The starting design is a 118-residue nanobody set against the WH1 domain of the Drosophila protein Still life (isoform SIF type 1). It lies across the domain's strands and adjoining loops, making contact mainly through CDR2 and CDR3.

Target sequence: RRDGHLLSSFRLWAEVFHVSASGAGTVKWQQVSEDLVPVNITCIQDSPECIFHITAYNSQVDKILDVRLVQPGTRIGQASECFVYWKDPMTNDTWGLNFTSPIDAKQFRECCSPSFKFS

Starting nanobody: QVQLVESGGGLVQPGGSLRLSCAASGFTLSEFGMIWVRQAPGKGPEWIAYIRYGGSLLRDDSTKGRFTISRDNAKNTLYLQMTSLKPEDTALYYCARMMSPGGDDDYRGPGTQVTVSS

Residues are numbered sequentially along each chain, not by an antibody convention. All structures and outcomes described here are computed predictions, plausible but untested by experiment.

In CDR2, Tyr50 and Arg52 converge on the target's Glu15, one with a hydrogen bond and the other with a salt bridge. Binder Tyr53, Gly54 and Leu57 follow the target loop from Glu34 to Leu36, and framework Trp47 rests on target Leu36 and Thr100. In CDR3, Met98 lies against target Glu15, Asn98 and Thr100, Met99 makes a backbone hydrogen bond to that asparagine, and Pro101 sits among the target's aromatic Phe17, Trp29 and Phe83. Each step alters the nanobody and is compared with the parent sequence, the best design up to that point.

The first step combines Ser100→Asp and Asp106→Tyr in CDR3, and predicted binding is much stronger. Position 100 has no steady contact before or after. Asp106 had none either, but the tyrosine lies against target Cys82, Thr100 and Pro102 and hydrogen bonds to the backbone of Thr100. Framework Pro45 reaches target Ser101, while binder Tyr53 and Gly54 lose their contacts. The new aromatic packing is a plausible source of the gain, although this step cannot separate the two substitutions. Both are carried forward.

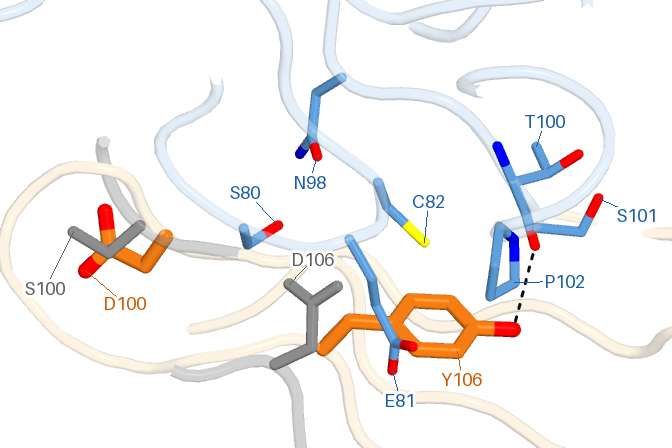
Asp106→Tyr and Ser100→Asp with target Cys82, Thr100 and Pro102; old side chains are gray, new ones orange and target residues blue. Dashes in these pictures mark polar contacts in a single prediction; the text follows the consensus of the predictions, so the two can differ.

Gly103→Glu, also in CDR3, scores below the parent sequence and is dropped. The glycine has no steady contact, and the glutamate only grazes target Ala79 and Ser80. Neighboring contacts rearrange, and binder Arg52 loses its hydrogen bond to target Gln31. The loop may be paying for a charged side chain that finds no partner.

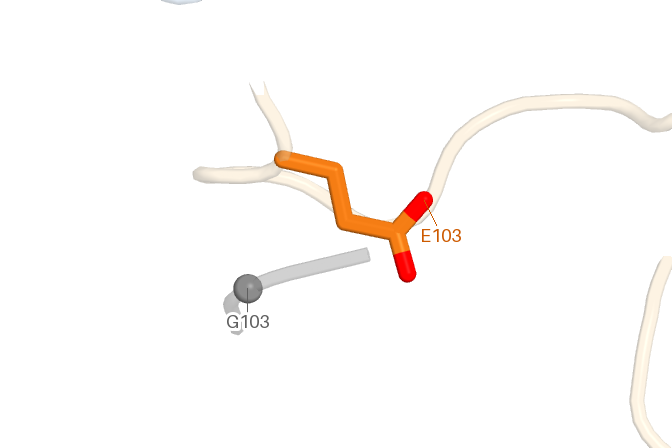
Gly103→Glu, with no target residue near enough to be drawn.

With Arg52→Ser in CDR2 and Tyr106→Val in CDR3, the design is far less likely to bind, by the model. It cannot be placed reliably on the target, so the new contacts are unknown. Serine cannot reproduce the salt bridge to target Glu15, and valine lacks the reach and hydroxyl of tyrosine. Either loss could matter, and neither substitution is kept.

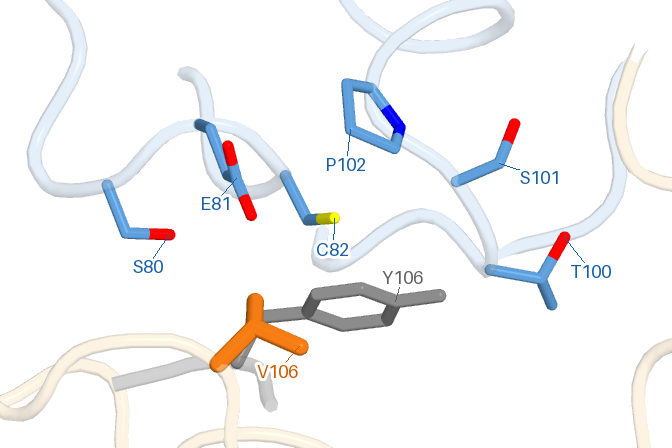
Tyr106→Val with target Cys82, Thr100, Ser101 and Pro102.

Met99→His in CDR3 outperforms the parent sequence in silico. Methionine lay against target Ala79, Ser80 and Phe83 and made a backbone hydrogen bond to target Asn98. Histidine preserves all of this, adds packing on Asn98 and forms a hydrogen bond to Ser80. A ring that can both pack and hydrogen bond seems suited to this partly polar patch, even though binder Tyr106 gives up its packing on target Thr100. His99 joins the parent sequence.

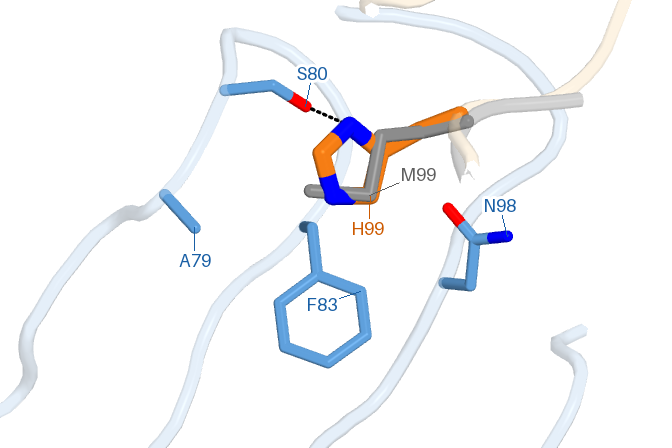
Met99→His with target Ala79, Ser80, Phe83 and Asn98.

The next step pairs Gly54→Ser in CDR2 with His99→Met, and the variant is far inferior by the score. No dependable arrangement of the complex emerges. Restoring methionine removes the side chain that bonds to target Ser80, but earlier designs sat on the target with methionine here. This suggests that the serine also does harm, perhaps by restricting the CDR2 turn, although Gly54 itself has no steady contact. Both are discarded.

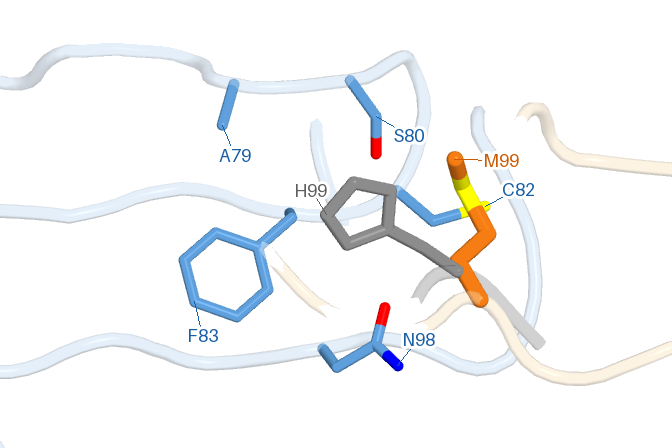
His99→Met with target Ala79, Ser80, Cys82, Phe83 and Asn98.

Gly103→Glu, now made in the presence of His99, scores far below the parent sequence. Neither residue holds a contact with the target, and the losses appear elsewhere in CDR3. Binder Met98 leaves target Thr100, binder His99 stops packing against target Asn98, and binder Tyr106 loses its hydrogen bond. The pattern suggests a disturbance of the whole loop, and glycine stays.

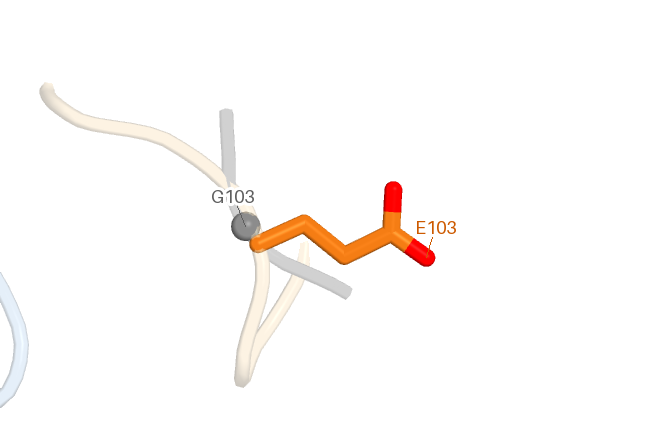
Gly103→Glu in CDR3, with no target residue in drawing range.

When Tyr50→His is made in CDR2, predicted binding is weaker. Histidine retains the hydrogen bond to target Glu15 and the packing on target Asp35 and Leu36, and even adds a hydrogen bond to Asp35. The smaller ring, however, no longer lies against Glu15. An extra polar contact apparently does not repay the lost coverage, so the tyrosine remains.

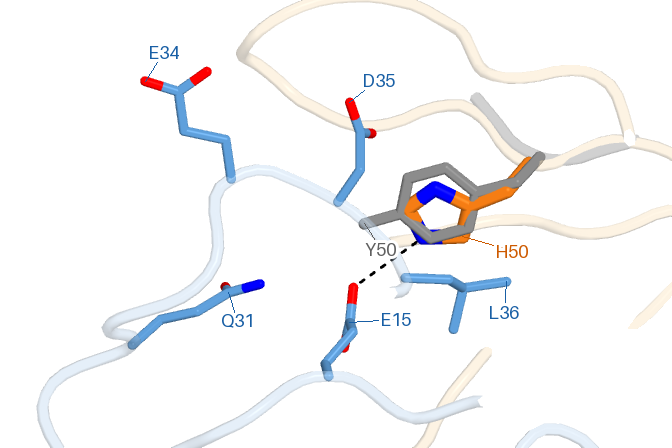
Tyr50→His with target Glu15, Asp35 and Leu36.

Arg59→Trp, at the end of CDR2, underperforms in silico and is set aside. Arginine brushes target Trp13, whereas the tryptophan makes no lasting contact. The adjacent residues shift, with binder Leu58 settling on target Trp13 and Leu36 as binder Leu57 leaves Leu36. Placing an aromatic side chain near another does not ensure that they stack.

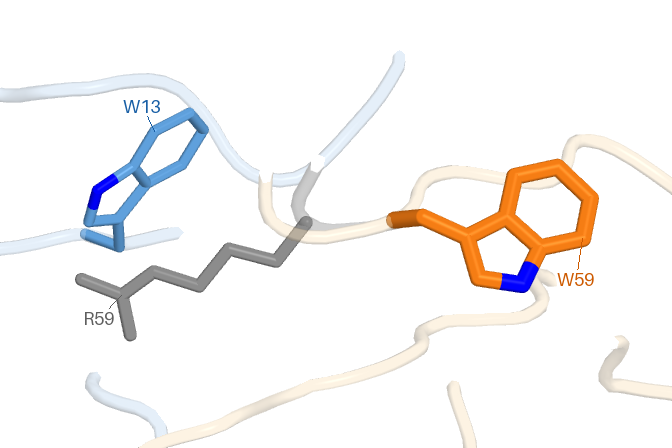
Arg59→Trp with target Trp13.

Ile35→Ser in CDR1 leaves the nanobody less likely to bind, by the model. Isoleucine rests on target Thr100, which the shorter serine hardly reaches, and binder Tyr106 loses its hydrogen bond to the same threonine. Some packing is gained elsewhere, but nonpolar bulk at this position probably helps to seat the region. Isoleucine is retained.

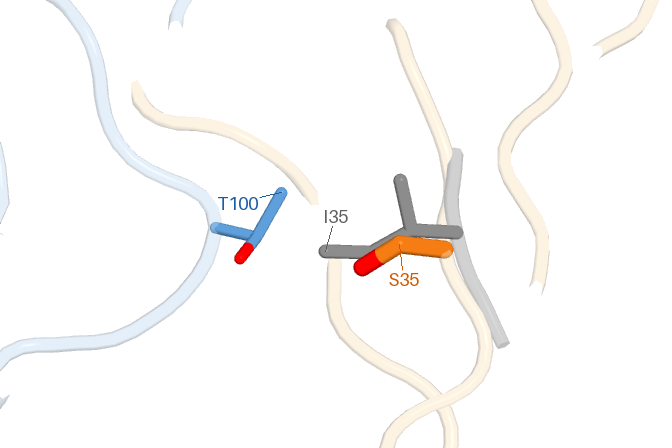
Ile35→Ser with target Thr100.

Tyr106→Ser, made alone, gives much weaker predicted binding and is rejected. The tyrosine spans target Cys82, Ser101 and Pro102 and bonds to the backbone of target Thr100, while serine keeps only a glancing contact with Cys82. This step isolates position 106 and supports its part in the first gain. A hydroxyl alone appears insufficient without the ring that extends it and covers the surface.

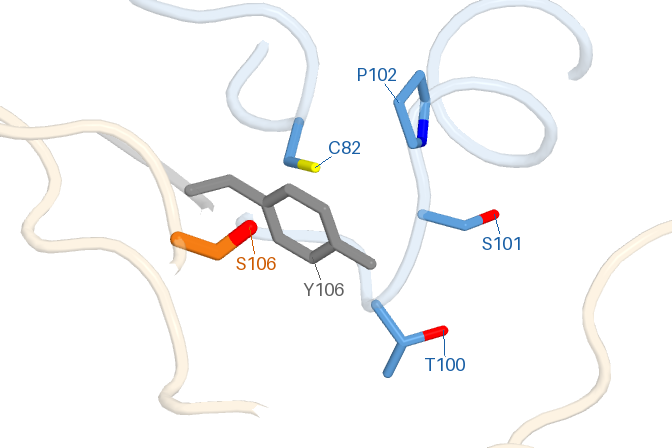
Tyr106→Ser with target Cys82, Thr100, Ser101 and Pro102.

Together, His99→Phe and Asp105→Ile in CDR3 are inferior by the score. Phenylalanine covers the same target residues as histidine and keeps the backbone hydrogen bond, but its ring cannot bond to target Ser80. Isoleucine loses the aspartate's faint contact with that serine. The result agrees with the advantage of histidine over methionine, though the cost cannot be assigned to position 99 alone. The parent sequence is unchanged.

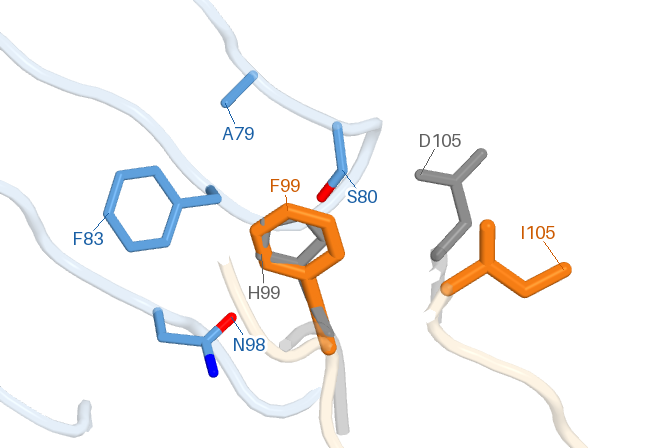
His99→Phe and Asp105→Ile with target Ala79, Ser80, Phe83 and Asn98.

A variant bearing Ile35→Leu in CDR1 and Met98→Asn in CDR3 greatly underperforms in silico, and its position on the target is too uncertain to read. In the parent sequence, Met98 stretches across target Glu15, Leu36, Asn98 and Thr100, and Ile35 meets the same threonine. Making one side chain short and polar while rebranching the other may loosen the center of the interface. Neither is carried forward.

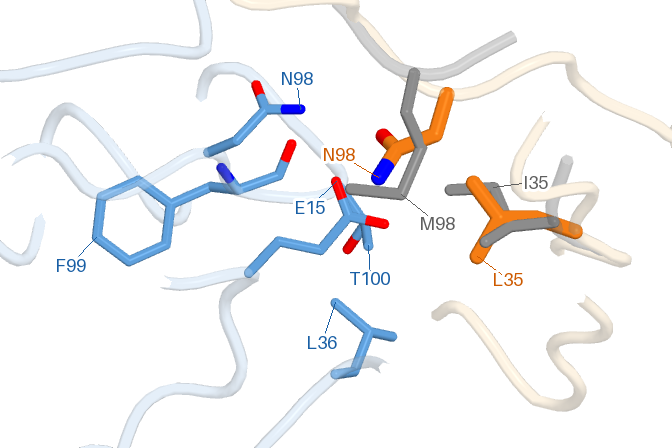
Met98→Asn and Ile35→Leu with target Glu15, Leu36, Asn98 and Thr100.

Gly55→Lys in CDR2 scores slightly above the parent sequence. Where glycine had no steady contact, lysine lies along target Glu34 and forms a salt bridge with it, leaving the other contacts intact. The small gain is consistent with a charge pair at the rim of the interface, where water competes for both partners. Lys55 is adopted.

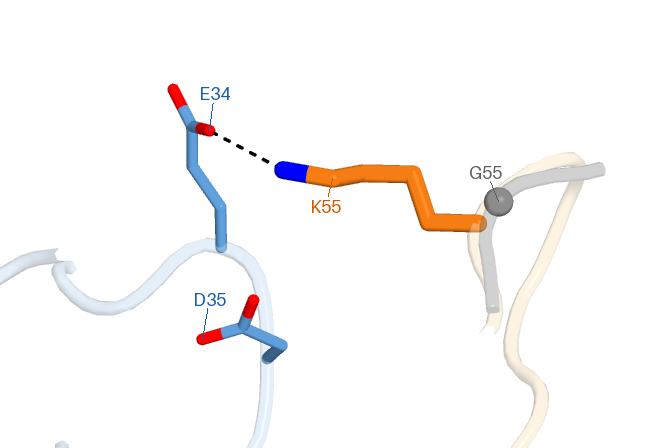
Gly55→Lys with target Glu34 and Asp35.

After Leu57→Val in CDR2 and Pro101→Met in CDR3, predicted binding is far weaker. Valine stays on target Asp35 but exchanges target Leu36 for Trp13, and methionine meets the same aromatic residues as proline. Meanwhile binder His99 loses its hydrogen bond to target Ser80, and binder Met98 leaves target Leu36. Proline's rigidity may organize CDR3, or the thinner cover over Leu36 may be responsible. The pair is discarded.

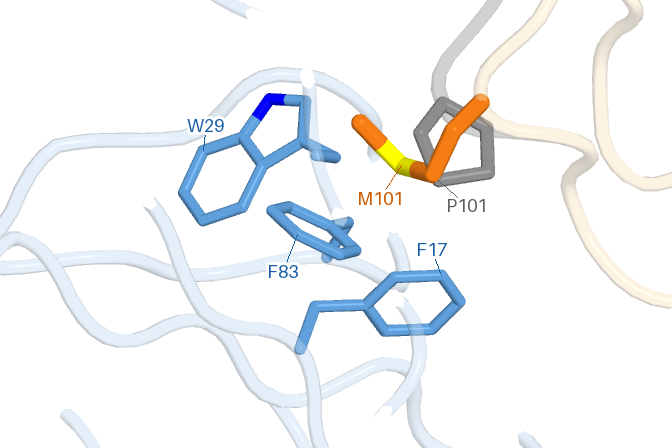
Pro101→Met with target Phe17, Trp29 and Phe83.

Gly103→Glu, applied to the parent sequence containing Lys55, is inferior by the score and is not kept. Neither residue engages the target and no contact is lost, so the contacts do not explain the result. Its cost in each background could reflect a need for glycine's backbone freedom, or repulsion from the binder's own Asp100, Asp104 and Asp105.

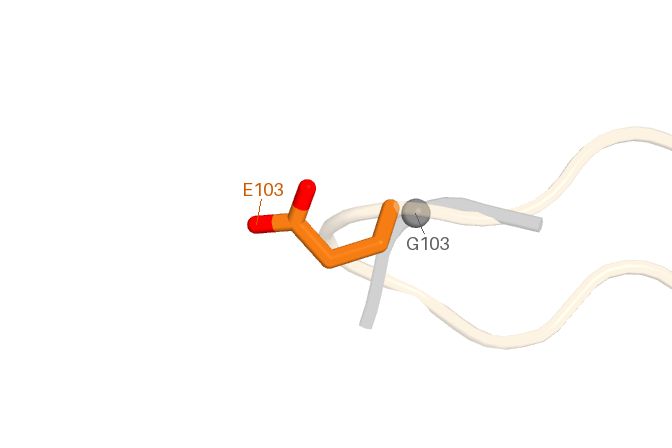
Gly103→Glu, with no target residue close enough to appear.

Arg59→Tyr makes the design less likely to bind, by the model. Tyrosine packs against target Trp13, which arginine only skims, and nothing else changes at the interface. Closer contact thus brings no benefit here, and arginine stays.

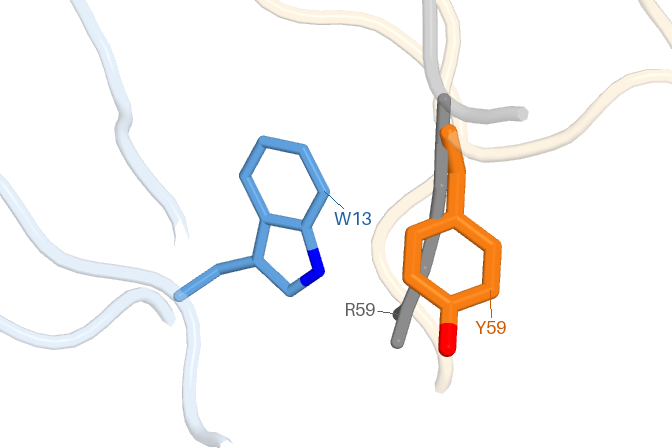
Arg59→Tyr with target Trp13.

Arg59→Met scores below the parent sequence and is also dropped. Methionine touches target Trp13 as lightly as arginine does, so the contacts offer no clear cause. Tryptophan, tyrosine and methionine all remove a positive charge, which may matter for the nanobody's own structure or its overall electrostatics.

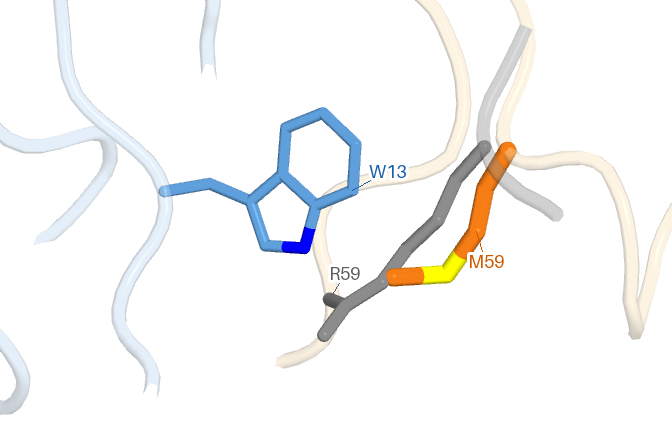
Arg59→Met with target Trp13.

The best design of the series carries Gly55→Lys, Met99→His, Ser100→Asp and Asp106→Tyr. It far outperforms the starting design in silico, and its interface is predicted with moderate confidence.

Final nanobody: QVQLVESGGGLVQPGGSLRLSCAASGFTLSEFGMIWVRQAPGKGPEWIAYIRYGKSLLRDDSTKGRFTISRDNAKNTLYLQMTSLKPEDTALYYCARMHDPGGDDYYRGPGTQVTVSS

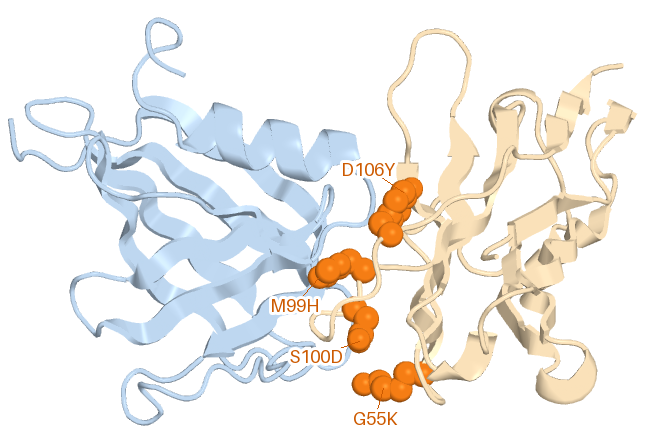
The final complex, with the target in pale blue, the binder in pale orange and the side chains that differ from the start as orange spheres.

For this target, the predictions favor a CDR3 with a large aromatic side chain at position 106, where tyrosine covers target Cys82, Ser101 and Pro102. At position 99 they favor histidine, which packs against target Phe83 while hydrogen bonding to target Ser80. The long, nonpolar Met98 at the center and Pro101 against the target's aromatic cluster also appear worth keeping in the binder, although each is changed only alongside another substitution. In CDR1, the bulk of Ile35 is preferred against target Thr100.

In CDR2, the predictions favor side chains that complement the target's acidic residues: Tyr50 and Arg52 at target Glu15 and, for a slight gain, Lys55 at target Glu34. Binder Trp47 and Leu57 supply nonpolar cover for target Leu36. The predictions disfavor smaller side chains at binder positions 35, 50 and 106, glutamate in place of Gly103, and aromatic or nonpolar replacements for Arg59, even though Gly103 and Arg59 make little or no contact with the target.